Mutations in a helical minibinder modelled against RuvC

A phenylalanine stood out from a helix of the target, the crossover junction endodeoxyribonuclease RuvC, beside a methionine and an arginine. The site continued across a glycine-containing loop to a lysine on another helix. The starting 75-residue minibinder met this surface with its helices 1 and 3.

Target sequence: MMNANRLPTRILGLDPGLRRTGWGVLAVEGSRMTHIAHGVITPDEKAEFADRLLHLFEGITAVIEQHRPDEAAVEEVFLNTNAQSTLKLGHARAAALIAPARAGLLVAEYSTRLVKKAVVGTGAADKAQIGFMIARLLPTAGKTTADCADALAVAITHANLRVANRRVA

Starting binder sequence: MSDREELARWLETAIEDAEEESKGSEGLREGVEVRKRAAERLLAQDLSAEDIDEIARNMARSFYQLYLLVEAANQ

Predicted starting complex, target first:
Amino acid sequence: MMNANRLPTRILGLDPGLRRTGWGVLAVEGSRMTHIAHGVITPDEKAEFADRLLHLFEGITAVIEQHRPDEAAVEEVFLNTNAQSTLKLGHARAAALIAPARAGLLVAEYSTRLVKKAVVGTGAADKAQIGFMIARLLPTAGKTTADCADALAVAITHANLRVANRRVA
Amino acid sequence: MSDREELARWLETAIEDAEEESKGSEGLREGVEVRKRAAERLLAQDLSAEDIDEIARNMARSFYQLYLLVEAANQ
Repeated sequence: MMNANRLPTRILGLDPGLRRTGWGVLAVEGSRMTHIAHGVITPDEKAEFADRLLHLFEGITAVIEQHRPDEAAVEEVFLNTNAQSTLKLGHARAAALIAPARAGLLVAEYSTRLVKKAVVGTGAADKAQIGFMIARLLPTAGKTTADCADALAVAITHANLRVANRRVA
Repeated sequence: MSDREELARWLETAIEDAEEESKGSEGLREGVEVRKRAAERLLAQDLSAEDIDEIARNMARSFYQLYLLVEAANQ
């Protein structure tokens, strides 16, 4: 009903992890991106597994309520070498998908390689190179941790790849 | 490491990655060579902080456009 193309679109980027989940919010208007906020959600490592997932879900829900993103983007991670570690990451990722979906947001997923390509221009980028580029792309973000930089990178990827460039979704 | 040195290191990483990805296509290799020559010319200049910011943003976009061509070729 509303014409979203007439207002800046707010994008929430998420870098899921059970111990630390990074989040970042930016606004997009045409080709211009503006940093809004970022942070990290850190469930208590000593809490029960289900309570840690709930903390993550509630933390992301609070970010959504505070910053009111229009769309969400989540980093896609595939690891199959350590089943227990992969399973826990999968659960954290599910919480990161469910919270924005529950809020009615479009939820997009992007691979780590695609995120690096979209932001830094190379999938071979290291952590320092990602931070270097985030500082140039979002100069008002200030100092960021790696988790926040990764989450902002996911949001930037979505900003670059979202439907607005070709067709109405 | 200075911003100029980090820019140069990043451009080297991006060019090496693009060279590897373009090995199967003459057209893609030409695109990499254009970007490599552009990077070399830009790094040969005296660069202000504003120049470094602009170069980083423009070259990242340029390498991403090349990636889109790689994706299309692999379809």

All structures and effects here were computed, with each verdict resting on a prediction model's score for the interface and none on an experiment. Each variant was built from and compared with the template, meaning the best design up to that point. All mutations were in the binder, and every residue numbered above 75 belongs to the target.

The variant p.Glu6Arg + p.Thr13Ser + p.Ala56Ser was expected to be a much weaker binder than the starting template. Glu6 had rested on Phe132, Thr13 had touched Ala124 and hydrogen-bonded to Gln129, and Ala56 had faced Phe132 and Met133. No reliable complex was predicted. Removing the threonine methyl group and placing a hydroxyl against nonpolar side chains could both have harmed packing.

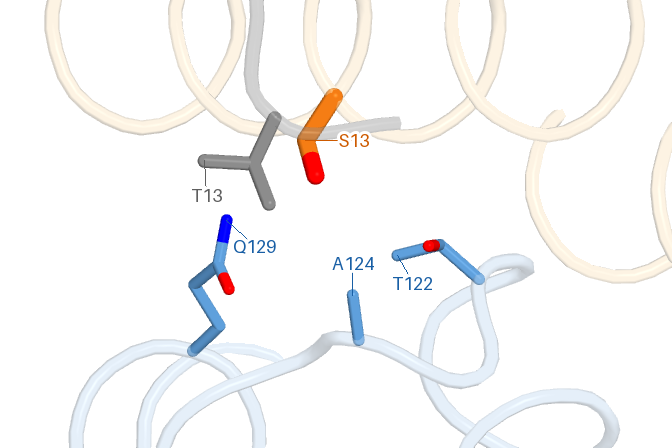
Binder mutation p.Thr13Ser near target Thr122, Ala124 and Gln129, with the old side chain gray, the new one orange and target residues blue. Here and below, any dashes link polar atoms that lie close in one sampled model; the text follows the consensus of the predictions, so the two can differ.

With p.Leu7Ala + p.Tyr64Phe + p.Tyr67Phe, the design was far inferior by the score. Leu7 had contacted Phe132, while on helix 3 Tyr64 had lain against Lys117, Ala118 and Leu161, and Tyr67 against Leu114 and Lys117. The variant could not be placed with confidence, so the shortened leucine and the two missing hydroxyls all remained possible causes.

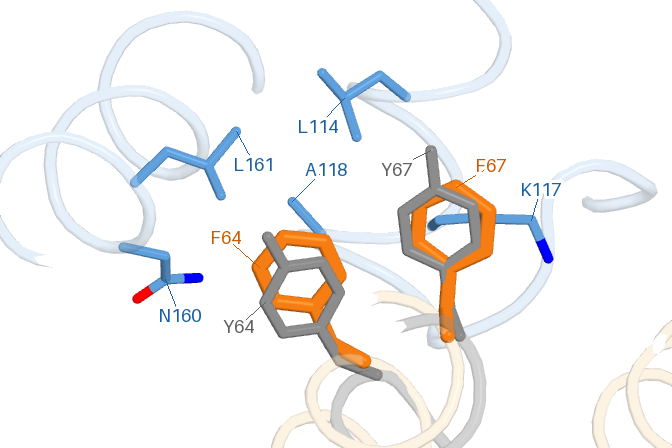
Mutations p.Tyr64Phe and p.Tyr67Phe near target Leu114, Lys117, Ala118 and Leu161.

The combination p.Ala56Ile + p.Arg57Phe + p.Ala60Pro was expected to bind far more weakly. The two alanines had together covered Val120, Phe132 and Met133, and Arg57 had reached Leu137. The new binding mode was uncertain. Proline lacks the backbone NH that a helix needs and may have distorted helix 3, although crowding by the other two residues was also plausible.

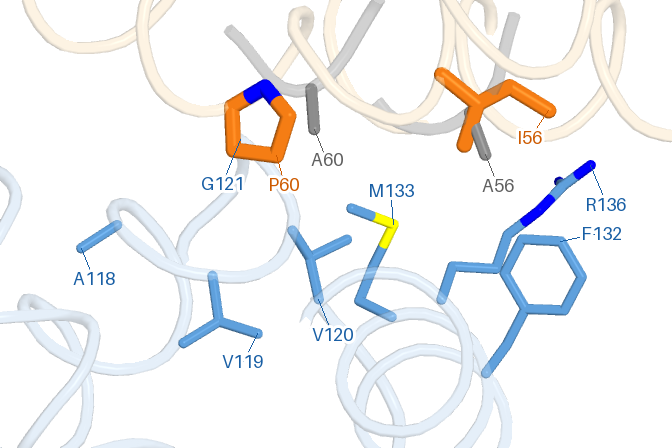
Mutations p.Ala60Pro and p.Ala56Ile near target Val120, Phe132, Met133 and Arg136.

The variant p.Phe63Arg + p.Tyr64His + p.Tyr67Phe proved greatly inferior by the score. It altered three aromatic residues that had spanned the target from Leu114 to Gly121, and it yielded no trustworthy complex. A flexible, charged arginine was probably a poor substitute for the ring lying on Gly121, but its effect was not isolated.

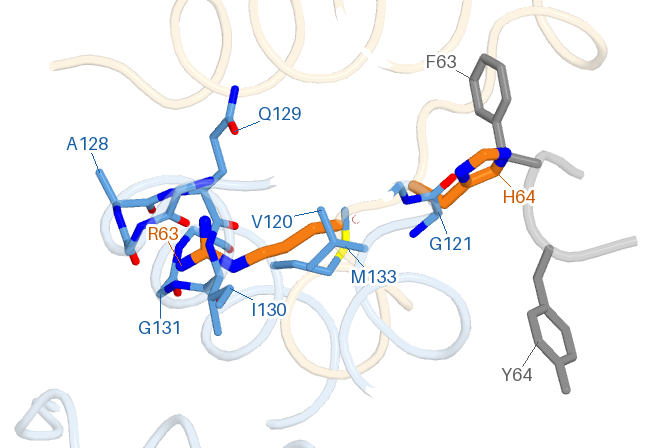
Mutations p.Tyr64His and p.Phe63Arg, with the variant laid onto the earlier design's pose, shown with target residues including Val120, Gly121 and Thr122.

The single mutation p.Asp51Glu left the score essentially unchanged. Neither acid made a persistent contact with the target, and the charge was conserved. The loss of the contact between Tyr64 and Leu161 had no evident cost. The starting design remained the template.

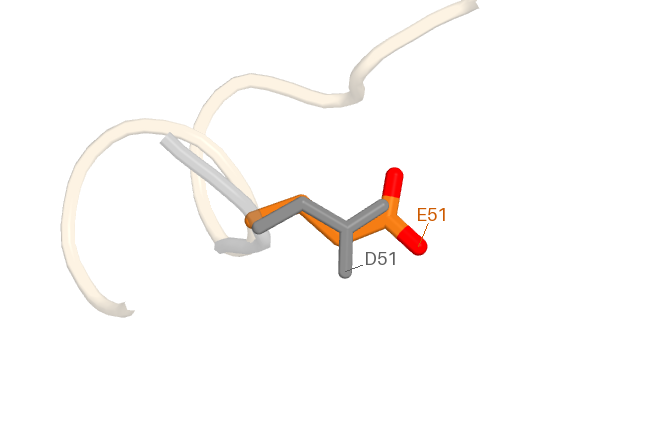
Mutation p.Asp51Glu, with no target residue close enough to be drawn.

The variant p.Asp3Leu + p.Glu6Gln + p.Glu21Asp was expected to be a stronger binder and became the template. Position 3 exchanged a salt bridge with Arg136 for leucine packing on Phe132, and Gln6 kept its contact with that ring. Asp21 paired with both Arg113 and Lys117, whereas the glutamate had paired only with Lys117. Trp10 also gained contact with Phe132, and Ala56 with Arg136. Less charged surroundings for the phenylalanine and the extra ion pair could each have helped.

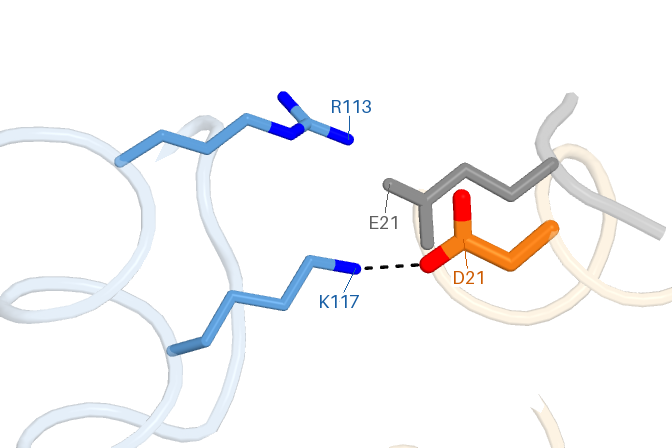
Mutation p.Glu21Asp near target Arg113 and Lys117.

Introducing p.Trp10Leu gave a design far superior by the score, which was adopted as the template. The tryptophan had hydrogen-bonded to the Val120 backbone and packed against Val120, Phe132 and Met133. Leucine gave up the hydrogen bond but kept those nonpolar contacts. Ala60 regained contact with Val120, while Thr13 lost its packing on Gln129. The smaller side chain may have let the two helices sit more comfortably on this hydrophobic patch.

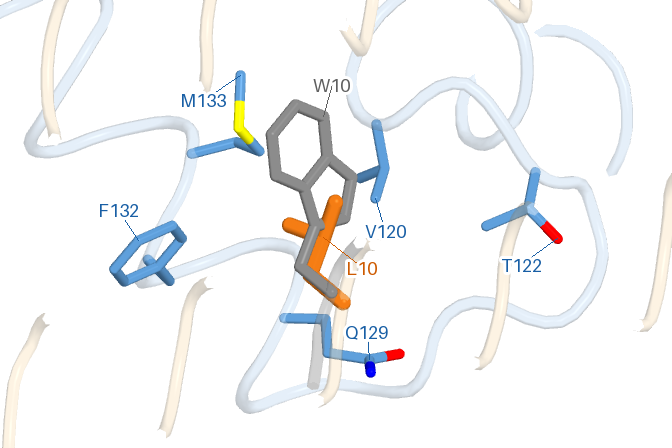
Mutation p.Trp10Leu near target Val120, Phe132 and Met133.

A much weaker binder was expected from p.Met59Gln. Met59 had made no lasting contact with the target, so the interface contacts did not explain why a credible complex was no longer predicted. The methionine may have supported the binder's own hydrophobic packing, a role for which a polar amide is ill suited.

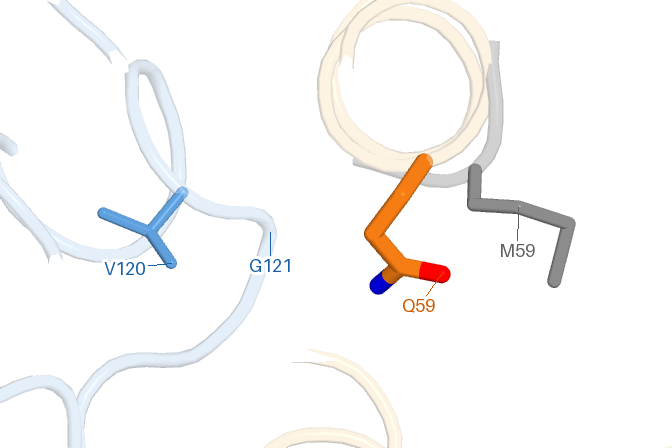
Mutation p.Met59Gln near target Val120 and Gly121.

The combination p.Gln6Ala + p.Ala14Asp + p.Ala56Leu was far inferior by the score. Gln6 had touched Phe132, Ala14 had touched Thr122, and Ala56 had fitted against Phe132, Met133 and Arg136. The model found no dependable arrangement for the variant. A carboxylate pressed against the loop, or a leucine in space previously filled by a methyl group, might have obstructed binding.

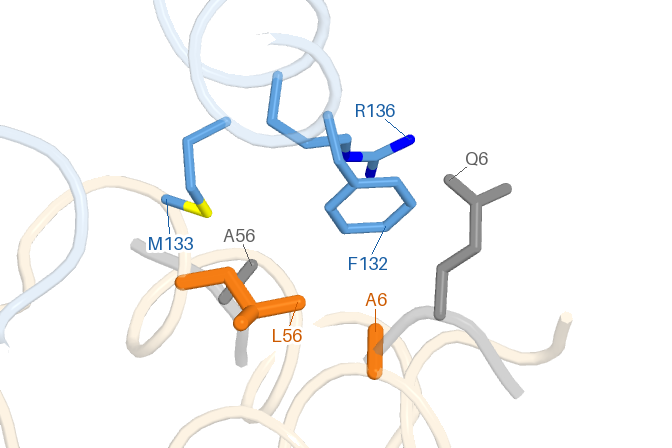
Mutations p.Ala56Leu and p.Gln6Ala near target Phe132, Met133 and Arg136.

On its own, p.Ala14Gln was expected to weaken binding greatly. Glutamine kept the alanine's contact with Thr122 and added a hydrogen bond to the Val120 backbone. Elsewhere, Ala60 gained Leu137 and Phe63 gained Ala118 and Val119, but Ala56 lost Phe132, Arg57 lost a hydrogen bond to the Arg136 backbone, and Asp21 lost its salt bridge with Lys117. In this background the longer side chain appeared to shift helix 3 at a cost exceeding the value of the new bond.

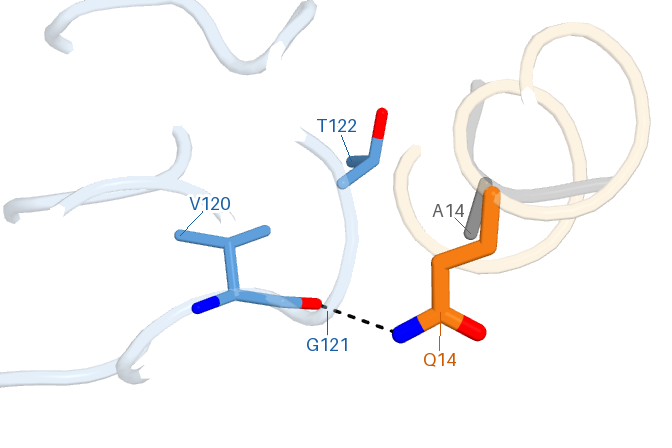
Mutation p.Ala14Gln near target Val120, Gly121 and Thr122.

The variant p.Ala14Gln + p.Leu42Tyr + p.Tyr67Gln was superior by the score and became the template. Gln14 again bonded to the Val120 backbone, now without packing on Thr122. Position 42, on helix 2, had no stable target contact before or after. Gln67 only grazed Lys117 and Gly121, whereas the tyrosine had packed on Lys117, and that lysine now paired with Glu71 instead of Asp21. Thr13 and Asp17 gained packing on Gln129 and Ala124, respectively, while Leu10 lost Val120 and Asp17 lost its bond to the Gly123 backbone. Given the result for Gln14 alone, one or both accompanying mutations were needed, perhaps to let the helices accommodate it.

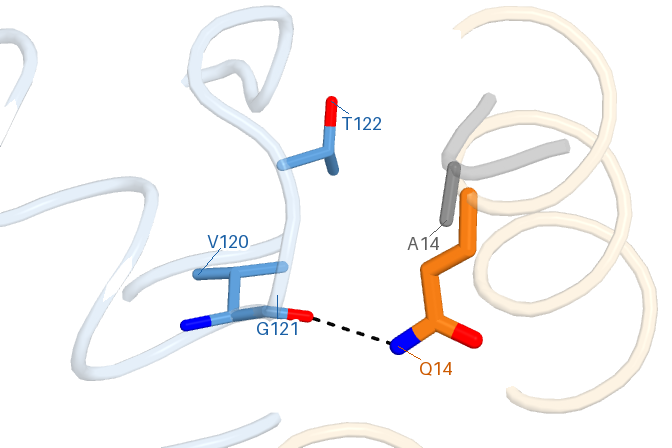
Mutation p.Ala14Gln in the triple variant, near target Val120, Gly121 and Thr122.

With p.Thr13Ile + p.Phe63Leu + p.Tyr64Met, a far weaker binder was expected. Ile13 packed on Thr122 in place of Ala124 and Gln129, and lacked the hydroxyl that had bonded to Gln129. Leu63 scarcely reached Gly121, although Met64 kept Lys117 and Ala118 and added Leu161. Arg9 lost both Asp126 and Gln129, and Asp17 lost Ala124. Restored bonds from Asp17 to Gly123 and from Asp21 to Lys117 apparently did not make up for the disrupted network around Gln129 and the missing ring.

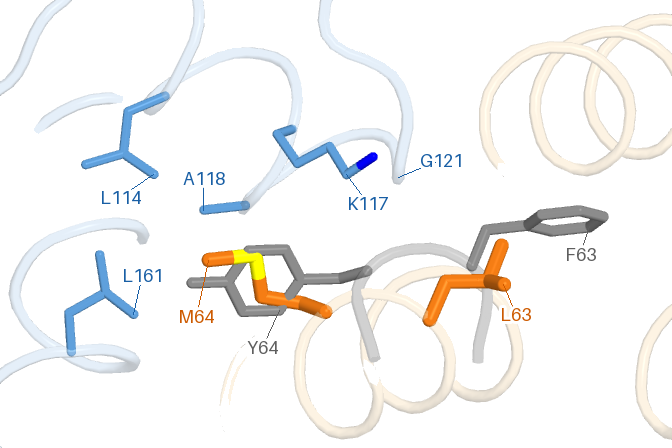
Mutations p.Tyr64Met and p.Phe63Leu near target Lys117, Ala118, Gly121 and Leu161.

The set p.Asp53Glu + p.Arg57Lys + p.Ala60Ser was markedly inferior by the score. Asp53 had formed a salt bridge with Arg136, Arg57 had bonded to that residue's backbone while packing on it and Leu137, and Ala60 had faced Val120 and Met133. No convincing complex emerged despite the conserved charges, suggesting that side-chain geometry near Arg136, a nonpolar position 60, or both were important.

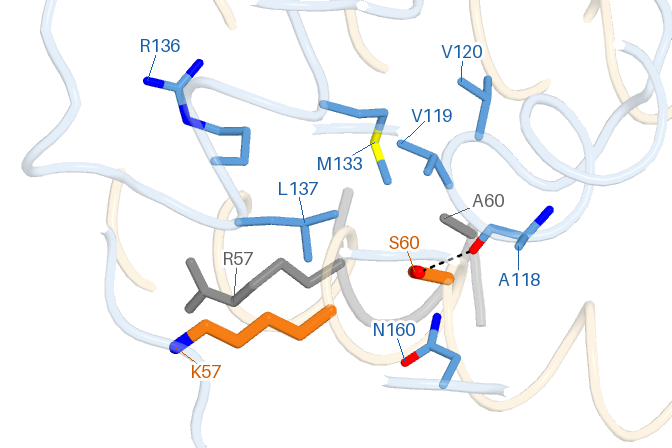
Mutations p.Ala60Ser and p.Arg57Lys near target Val120, Met133, Arg136 and Leu137.

The variant p.Gln6Lys + p.Leu7Ser + p.Tyr64Phe was expected to be a much weaker binder. Gln6 had packed on Phe132, Leu7 had only brushed it, and Tyr64 had contacted Lys117 and Ala118. The variant's placement was unreliable. Like the earlier variant carrying Phe64, it also shortened Leu7, so the value of the tyrosine hydroxyl could not be separated from that of the leucine.

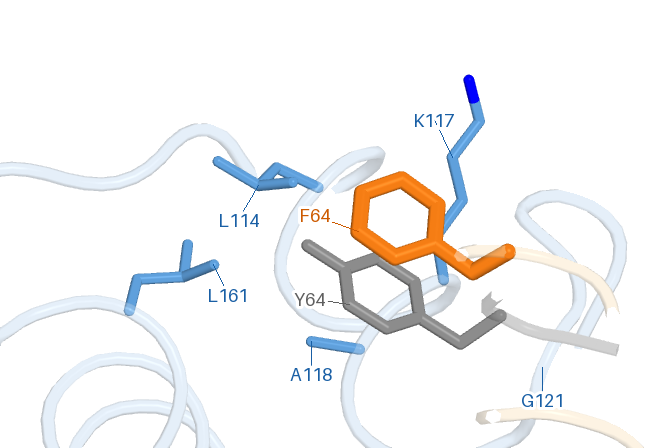
Mutation p.Tyr64Phe, with the variant laid onto the earlier design's pose, near target Lys117, Ala118 and Leu161.

The design carrying p.Leu10Ile + p.Arg57Tyr + p.Ala60Lys was far inferior by the score. Ile10 added Val120 and Gln129 to the leucine's contacts. Lys60 kept Val120 and Met133, reached Val119 and Leu137, and bonded to the Ala118 backbone. Tyr57, however, retained only Leu137, losing the arginine's hold on Arg136. Ala56 also lost Phe132, and packing on helix 1 shifted from Gln129 and Ala124 toward Thr122. The added contacts may have come at the price of burying a charge among hydrophobic residues.

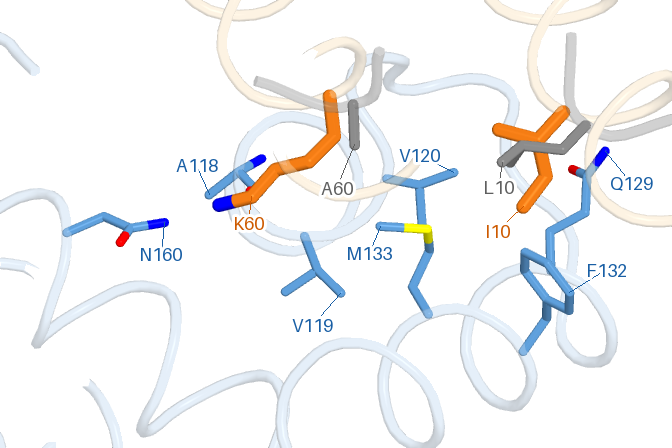
Mutations p.Ala60Lys and p.Leu10Ile near target Ala118, Val119, Val120, Phe132 and Met133.

The mutation p.Phe63Thr was expected to give a far weaker binder. Threonine still touched Gly121, but Ala60 lost Met133, Arg9 lost Gln129, and Glu71 lost its salt bridge with Lys117, against which Gln67 now packed. Glycine leaves its backbone exposed, and a broad ring probably covered it and positioned helix 3 better than a small, branched side chain could.

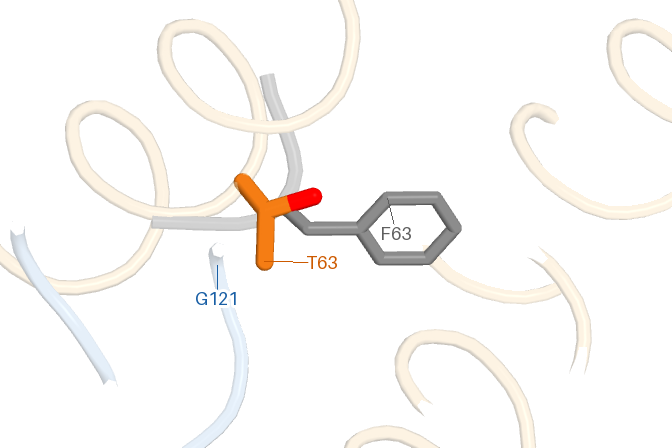
Mutation p.Phe63Thr near target Gly121.

The best design overall carried p.Asp3Leu + p.Glu6Gln + p.Trp10Leu + p.Ala14Gln + p.Glu21Asp + p.Leu42Tyr + p.Tyr67Gln. It was far superior to the starting design by the score, and its interface was predicted with confidence.

Final binder sequence: MSLREQLARLLETQIEDAEEDSKGSEGLREGVEVRKRAAERYLAQDLSAEDIDEIARNMARSFYQLQLLVEAANQ

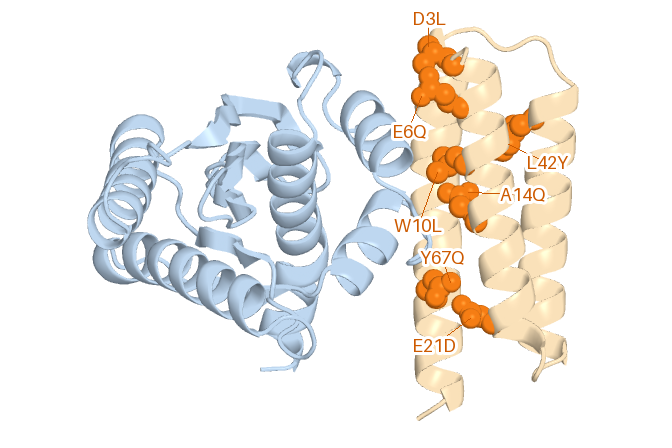
The whole final complex, with the target pale blue, the binder pale orange and side chains that differ from the start as orange spheres.

The predictions favored close, mostly nonpolar packing on target Phe132 and Met133, with binder Leu3 and Gln6 against the ring, alanines at 56 and 60, and leucine rather than tryptophan at 10. They also favored phenylalanine at 63 over Gly121, with Tyr64 retained beside Lys117 and Ala118. Of these preferences, only those at 10 and 63 were isolated by single mutations.

Around this patch, the favored design matched the target's polar groups. Arg9 paired with Asp126, Thr13 with Gln129, Asp17 with Thr122, Asp53 and Arg57 with Arg136, and Glu71 with Lys117. Gln14 bonded to the Val120 backbone but was favored only in the company of Tyr42 and Gln67. The predictions argued against glutamine at 59 and threonine at 63. More tentatively, since the evidence came from combined mutations, they disfavored bulkier or polar residues at 56 and 60, proline within helix 3, and replacement of Leu7, Thr13, Arg57 or Tyr64.